Student: Which surface of the target, a YdhG-like domain-containing protein from Rhodobacterales, does this 82-residue minibinder cover?

Target: MAEDPDSYIADQPVAQARALRRLRNFLADRIAHAGVAVEEAMSYGMPGFRVLSGPGRGKMLLGYAGWQAHLAIYPHSGSVLAQMHAETRGMSQTNSALHVAIGDLPPEAVVDRMIQLRLQEIGRPPAP

Starting binder: MTVLKLLKKIKALLEEQREEFKEDKETVRIASMLIKMASEAIKGGGKGIEELIKEVEKYVDIVNSDIIVDVIVNKYKDYLNQ

Predicted starting complex, target first:
Amino acid sequence: MAEDPDSYIADQPVAQARALRRLRNFLADRIAHAGVAVEEAMSYGMPGFRVLSGPGRGKMLLGYAGWQAHLAIYPHSGSVLAQMHAETRGMSQTNSALHVAIGDLPPEAVVDRMIQLRLQEIGRPPAP
Amino acid sequence: MTVLKLLKKIKALLEEQREEFKEDKETVRIASMLIKMASEAIKGGGKGIEELIKEVEKYVDIVNSDIIVDVIVNKYKDYLNQ
Repeated sequence: MAEDPDSYIADQPVAQARALRRLRNFLADRIAHAGVAVEEAMSYGMPGFRVLSGPGRGKMLLGYAGWQAHLAIYPHSGSVLAQMHAETRGMSQTNSALHVAIGDLPPEAVVDRMIQLRLQEIGRPPAP
Repeated sequence: MTVLKLLKKIKALLEEQREEFKEDKETVRIASMLIKMASEAIKGGGKGIEELIKEVEKYVDIVNSDIIVDVIVNKYKDYLNQ
């Protein structure tokens, strides 16, 4: 399958590919805002951001994918979204995936909270 | 995509999960059972994929397996709608 995020996105239908590029840039911006050094990587056939240094190094922080009917954001955890029901009320989701309509972005605050909770889970305190 | 290609992809995802969580005995046990089901479905020419998906969905509440359940279910939905 795709070897890297660019190849993964290029293999998607045009609408999904365009939306995934927007989502990728958005997630990268929120991760940078959180002060976490990451590298882009593939995990479970999907692109994402792996922690590059410090506590949690080598763990996926966030992943994302394009599906036929929606995009998905994955905190790589079944516990993170369970702690966020107030913030994600009314949004389509599973225990491990937040769904986003193709062409939309989630609220910054939702992604910021997801990042904070995933960092706590992998033993990394939030940046001051 | 054919049902056999889908099953081989599902099997590979489960193998990746088993390796990532190799120190978690319950995750290893569940992943191994599902890998065996996938292998049997492959040998049967795709017969048993519906039972495999149902079995995968039973593990949606196990933290270490949740992302893989969403991925497998969405790959199956996309296959059905191609």

Tutor: A patch of strands and loops rich in aromatic rings. Binder helix 1 lies against the target's loop residue Y44, while helix 4 crosses target M46, W67 and Y74. Every structure and binding effect here is inferred by computation, not observed.

Student: Judge V63D/S65L/D78N: does binding drop? Binder loop residue V63 grazes target G78 and S79; in helix 4, S65 has no stable contact, and D78 packs against target Q68 and hydrogen-bonds to its backbone.

Tutor: Yes, predicted binding drops. N78 keeps the bond but loses the packing, though no single replacement can be blamed.

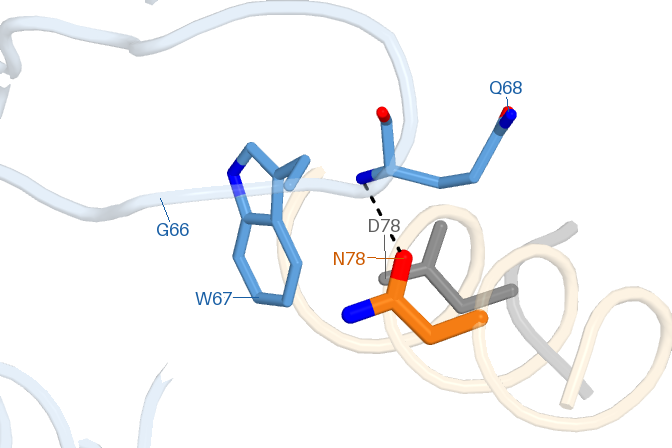
D78N beside target W67 and Q68, with the old side chain gray, the new orange and the target blue. Dashes in these pictures mark polar contacts in a single prediction; some don't hold up in repeat predictions, and the text doesn't count them.

Student: Does N81H, where helix 4 brushes target Q68, make a weaker binder?

Tutor: Yes, it is predicted to be weaker. H81 finds no steady partner, and binder D61 and D78 lose hydrogen bonds, suggesting a shifted fit.

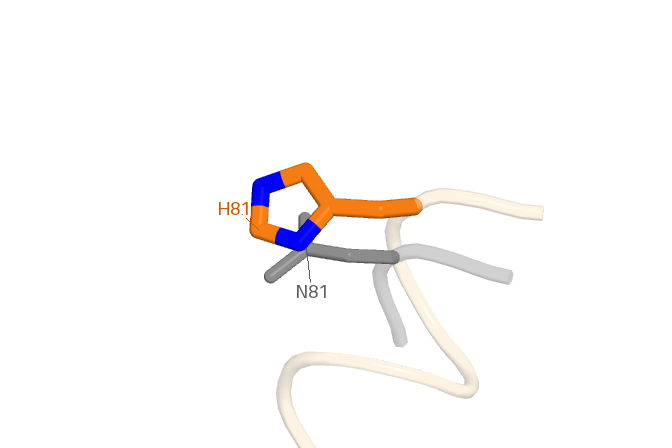
N81H, with the old binder overlaid on the new pose.

Student: Is I67T harmful or helpful? This helix 4 isoleucine rests against target M46, Y74 and H76.

Tutor: Very harmful in the predictions, with no reliable bound arrangement. Threonine is probably too small and polar for that hydrophobic patch.

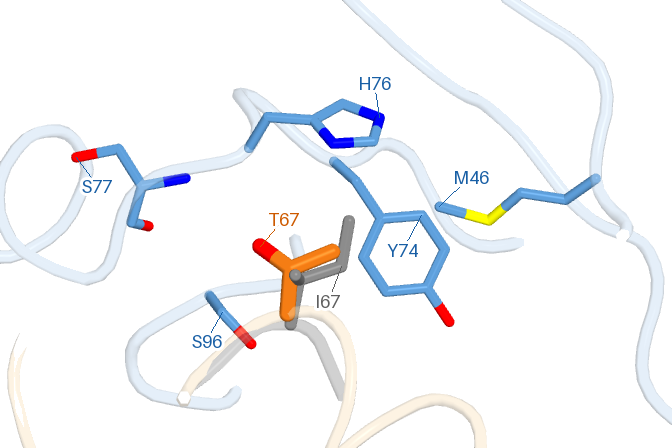
I67T among target M46, Y74 and H76.

Student: Judge L13I, where helix 1 meets target Y44: does binding drop?

Tutor: No, predicted binding climbs sharply, making this candidate the running best. I13 still touches Y44, while binder K9 reaches target M1 and binder E16 hydrogen-bonds to target S43. Branching nearer the backbone may seat the helix better.

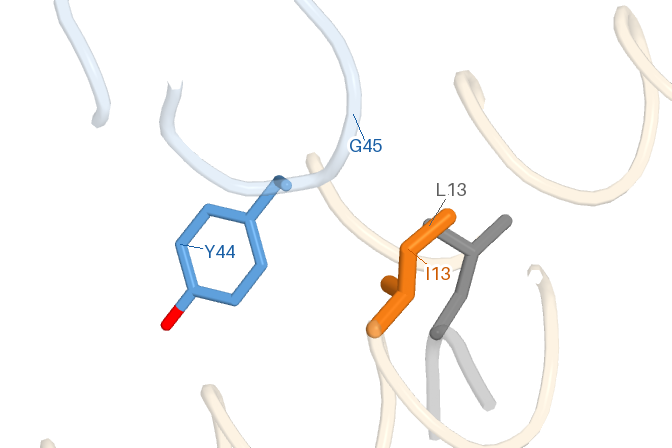
L13I beside target Y44 and G45.

Student: I wonder whether D70E weakens binding. In helix 4, D70 hydrogen-bonds to target Y74 and T94.

Tutor: Yes, modelled binding is weaker. E70 trades those bonds for bonding to target H99. The charge is unchanged, so the extra length probably fits poorly.

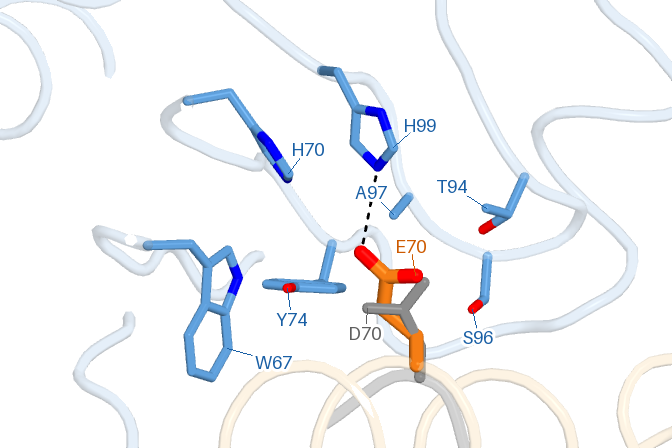
D70E among target Y74, T94 and H99.

Student: Does I68W, on helix 4 against target Y44, harm or help?

Tutor: Neither; the prediction is roughly neutral, so I68 stays. W68 also leans on Y44, suggesting room for a larger hydrophobic group.

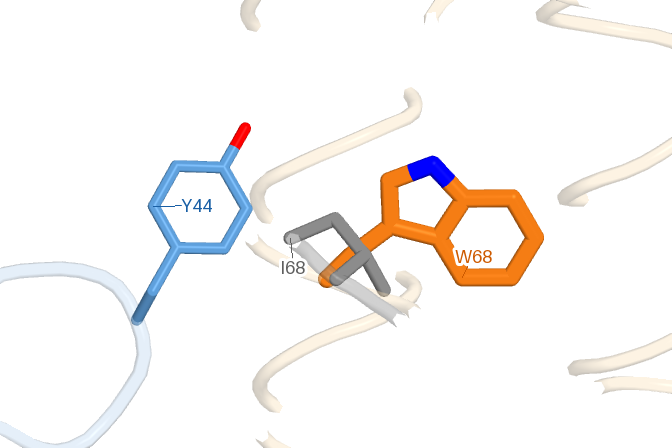
I68W beside target Y44.

Student: Binder V71, in helix 4, touches target M46, W67 and Y74. Does binding drop with V71Y?

Tutor: Yes, computed binding drops steeply. Y71 reaches target G45 but leaves Y74, perhaps because the ring is too bulky for valine's space.

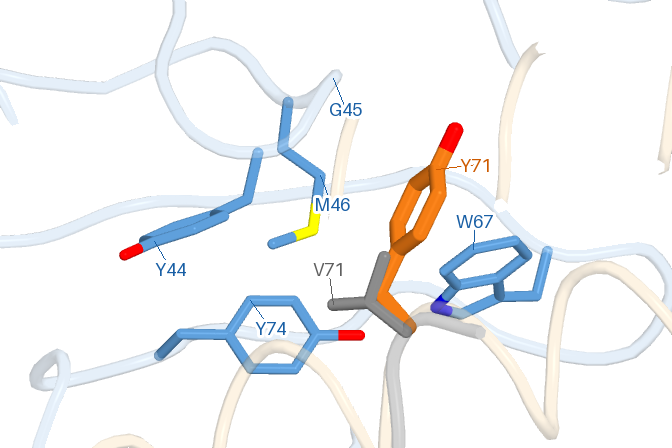
V71Y among target G45, M46, W67 and Y74.

Student: Would I67E, at the contact with target M46, Y74 and H76, make a weaker binder?

Tutor: Yes, far weaker by prediction, and no convincing complex forms. Burying a charge against those side chains is probably costly.

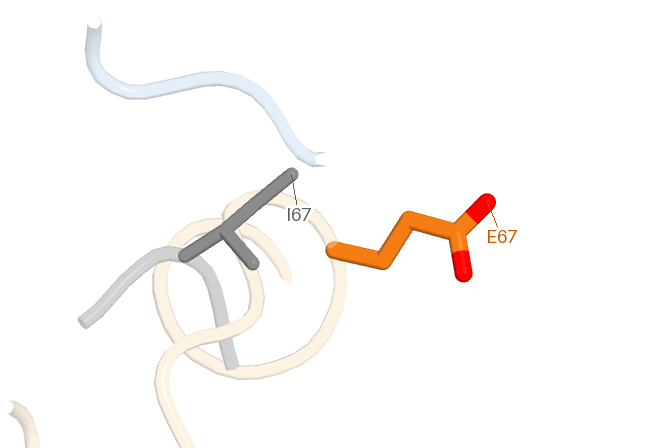
I67E, with the old binder superimposed on the new pose.

Student: Is K9Q harmful or helpful? In helix 1, K9 lies against target M1.

Tutor: Helpful, the predictions say, and it joins L13I in the running best. Q9 still touches M1, and binder D66 gains contact with target G78. A neutral side chain may suit this spot, but the contacts hardly explain the gain.

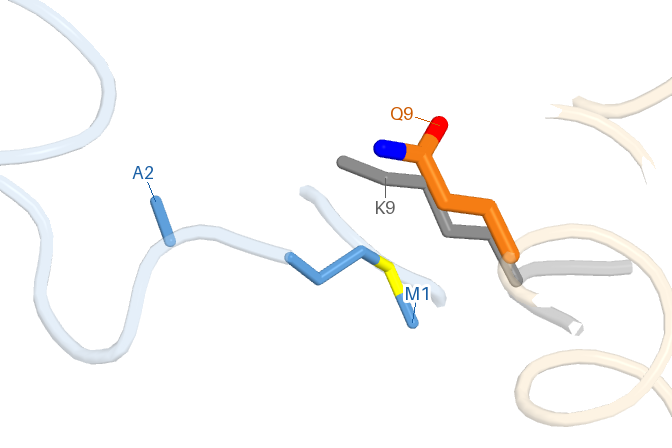
K9Q beside target M1 and A2.

Student: Judge I13W, replacing the isoleucine against target Y44: does binding fall?

Tutor: Yes, predicted binding falls. W13 hydrogen-bonds to Y44's backbone, but binder Q9 and E16 lose target M1 and S43, respectively. The large ring probably displaces helix 1.

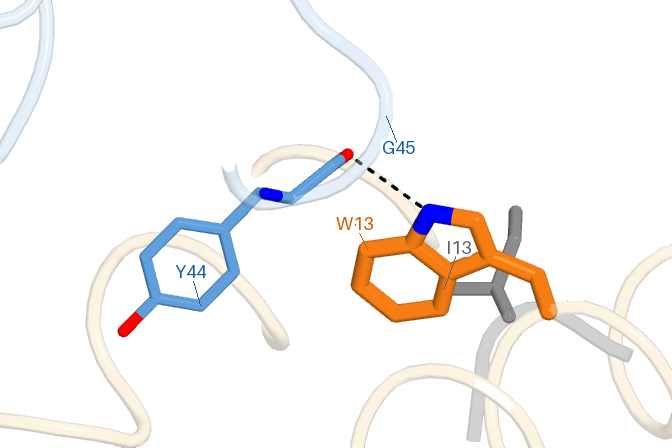
I13W near target Y44 and G45, with the old binder overlaid on the new pose.

Student: Does N81S weaken binding, given how lightly binder N81 touches target Q68?

Tutor: The model finds it equivalent, so N81 stays. S81 hydrogen-bonds to Q68, but a bond at the rim may gain little over bonding to water.

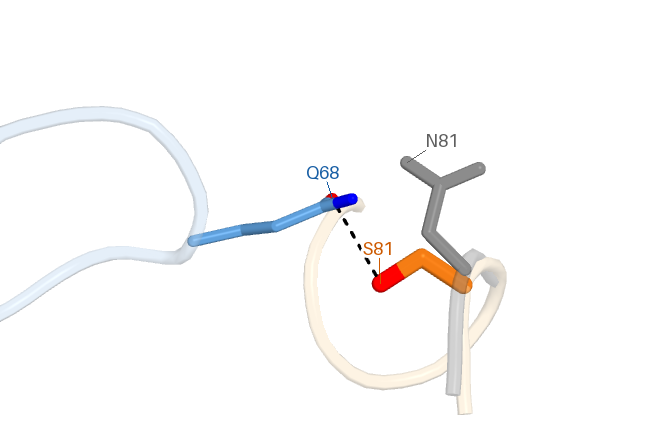
N81S beside target Q68.

Student: Is I67M, facing target M46, Y74 and H76, harmful or helpful?

Tutor: Neither, as modelled, and it is not carried forward. M67 keeps those contacts and adds target Y44 and S96. Unlike threonine or glutamate, methionine presumably preserves the hydrophobic filling.

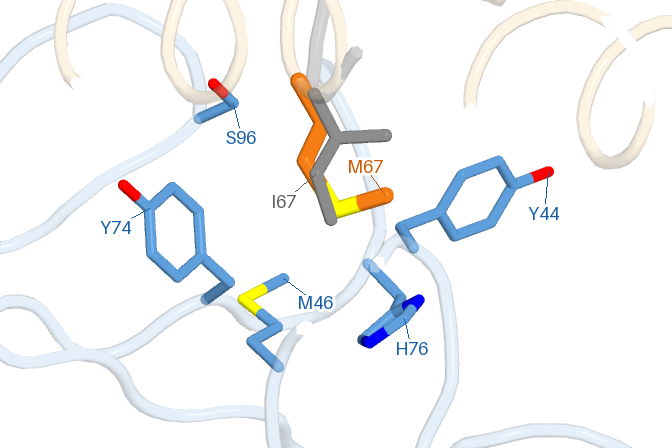
I67M among target Y44, M46, Y74, H76 and S96.

Student: Judge N81T, at that glancing contact with target Q68: does binding drop?

Tutor: No, predicted binding holds steady, and the running best is unchanged. T81 also just skims Q68, so this position seems to contribute little.

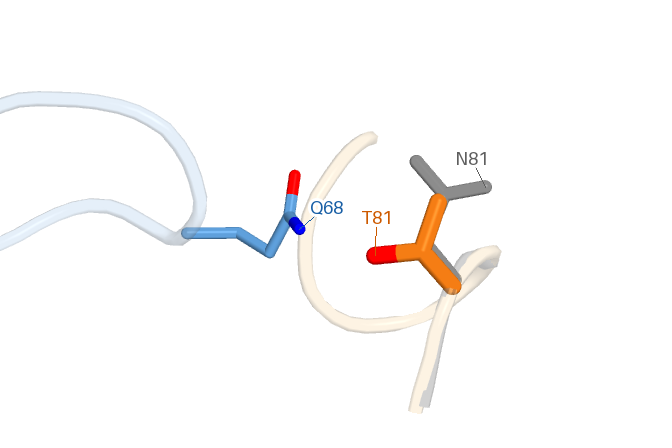
N81T beside target Q68.

Student: I wonder whether E20N/D66Q/V71P makes a weaker binder. E20 in helix 1 hydrogen-bonds to target Y44. In helix 4, D66 meets target G78 and S96, and V71 meets target M46, W67 and Y74.

Tutor: It is predicted to be stronger, in fact, and all three enter the running best. N20 keeps the bond, Q66 adds packing against S96, and P71 retains M46 and Y74. Binder I67 shifts from those two toward target S77. Compact proline may fit where tyrosine does not, but the credit cannot be divided.

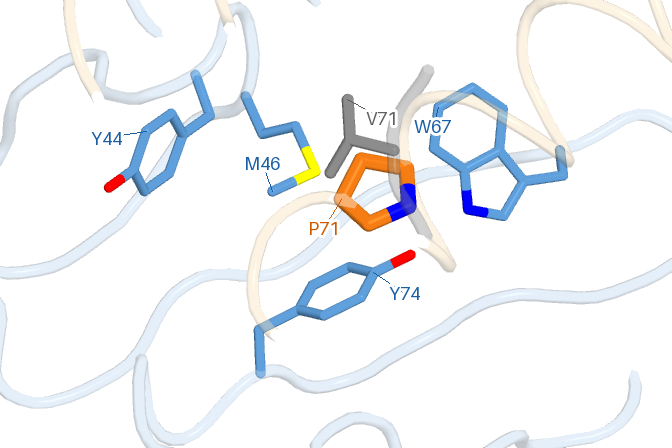
V71P among target Y44, M46, W67 and Y74.

Student: Is N74L harmful or helpful? In helix 4, N74 rests on target W67.

Tutor: Harmful, by prediction. L74 still touches W67, but binder Q66 loses its backbone hydrogen bond to target S96. Leucine may nudge the helix out of place.

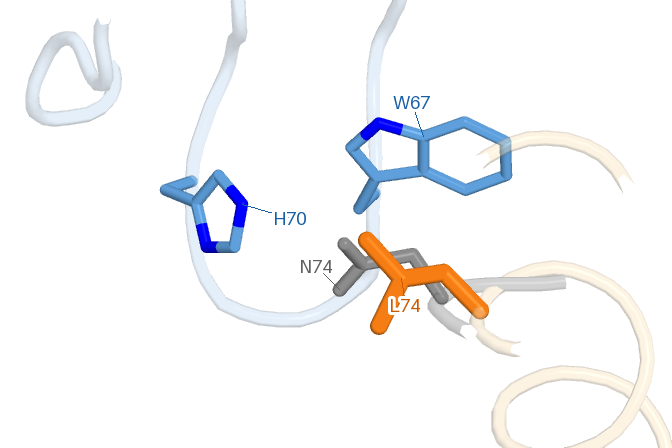
N74L beside target W67 and H70.

Student: Judge I13L/E16I/I68Y: does binding drop? All three old residues touch target Y44, and E16, in helix 1, hydrogen-bonds to its backbone and to target S43.

Tutor: Yes, expected binding plunges, with no dependable placement of the binder. Isoleucine cannot make glutamate's side-chain bonds, and I13L undoes a favorable replacement; either could contribute, as could Y68.

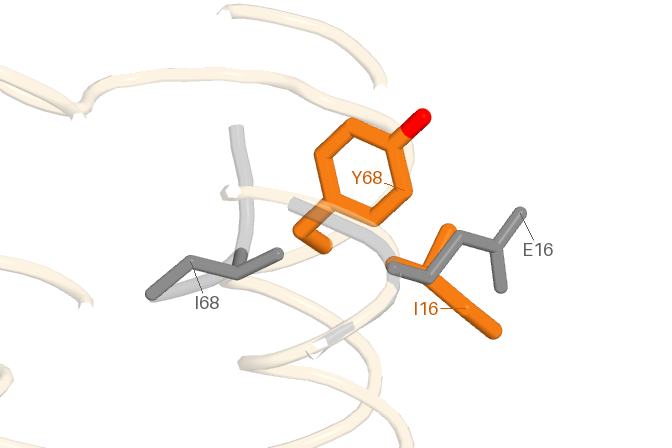
E16I and I68Y, with the old binder overlaid on the new pose.

Student: Does E16M/Q17R/N74D weaken binding? In helix 1, E16 bonds to target S43 and Y44, and Q17 to Y44; binder N74 touches target W67.

Tutor: Yes, predicted binding is far weaker, and the complex is too uncertain to read contacts from. Lost hydrogen bonds or altered charges may be responsible.

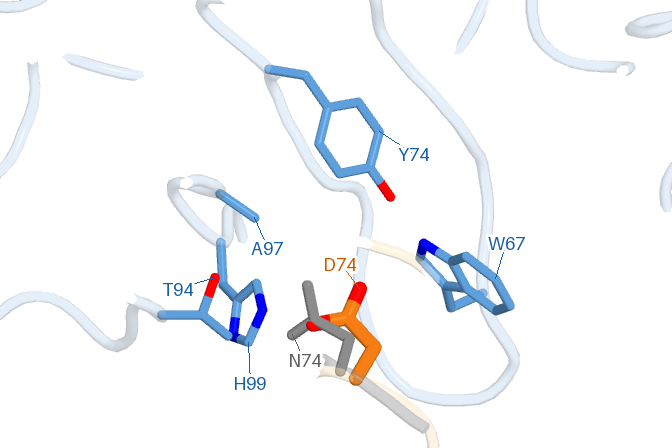
N74D near target W67, Y74 and H99, with the old binder overlaid on the new pose.

Student: Is I67L/D70L/N74M harmful or helpful? Binder I67 touches target Y44, H76 and S77, D70 bonds to target Y74 and H99, and N74 meets target W67.

Tutor: Severely harmful, as computed, with no trustworthy bound structure. Removing D70's bonding group is a plausible cause, though it is not isolated here.

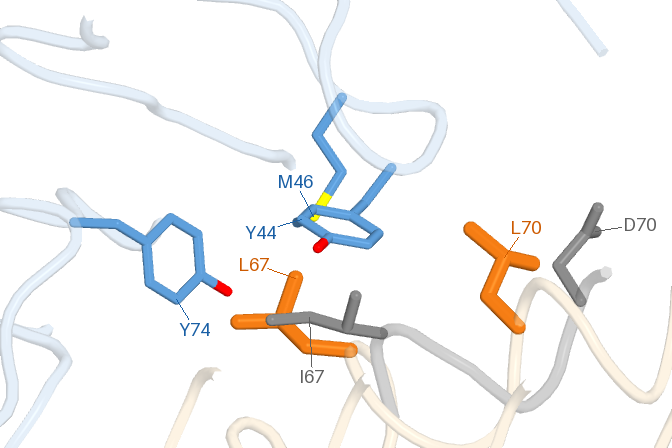
D70L and I67L near target Y44, M46 and Y74, with the old binder overlaid on the new pose.

Student: Which candidate is best overall?

Tutor: The one carrying K9Q/L13I/E20N/D66Q/V71P, predicted to bind far better than the start, with a confidently modelled interface.

Its sequence: MTVLKLLKQIKAILEEQRENFKEDKETVRIASMLIKMASEAIKGGGKGIEELIKEVEKYVDIVNSQIIVDPIVNKYKDYLNQ

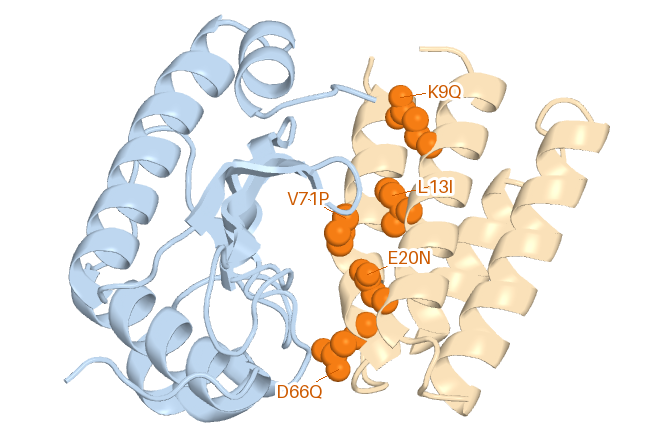
The final complex, with the target pale blue, the binder pale orange and side chains that differ from the start as orange spheres.

Student: So what does this target want from a binder?

Tutor: The predictions favor surrounding target Y44 with hydrophobic packing from binder I13 and I68 and hydrogen bonds from E16, Q17 and N20, with glutamine at 9 against target M1. On helix 4, they favor isoleucine or methionine at 67, a short aspartate at 70 bonding to target Y74, a compact residue at 71, and asparagine over leucine at 74.

They disfavor small polar or charged side chains at binder position 67, large rings at 13 and 71, histidine at 81, and combinations that strip the bonding groups from 16 or 70. An added contact is not enough by itself: they favor side chains whose shape lets both helices stay seated.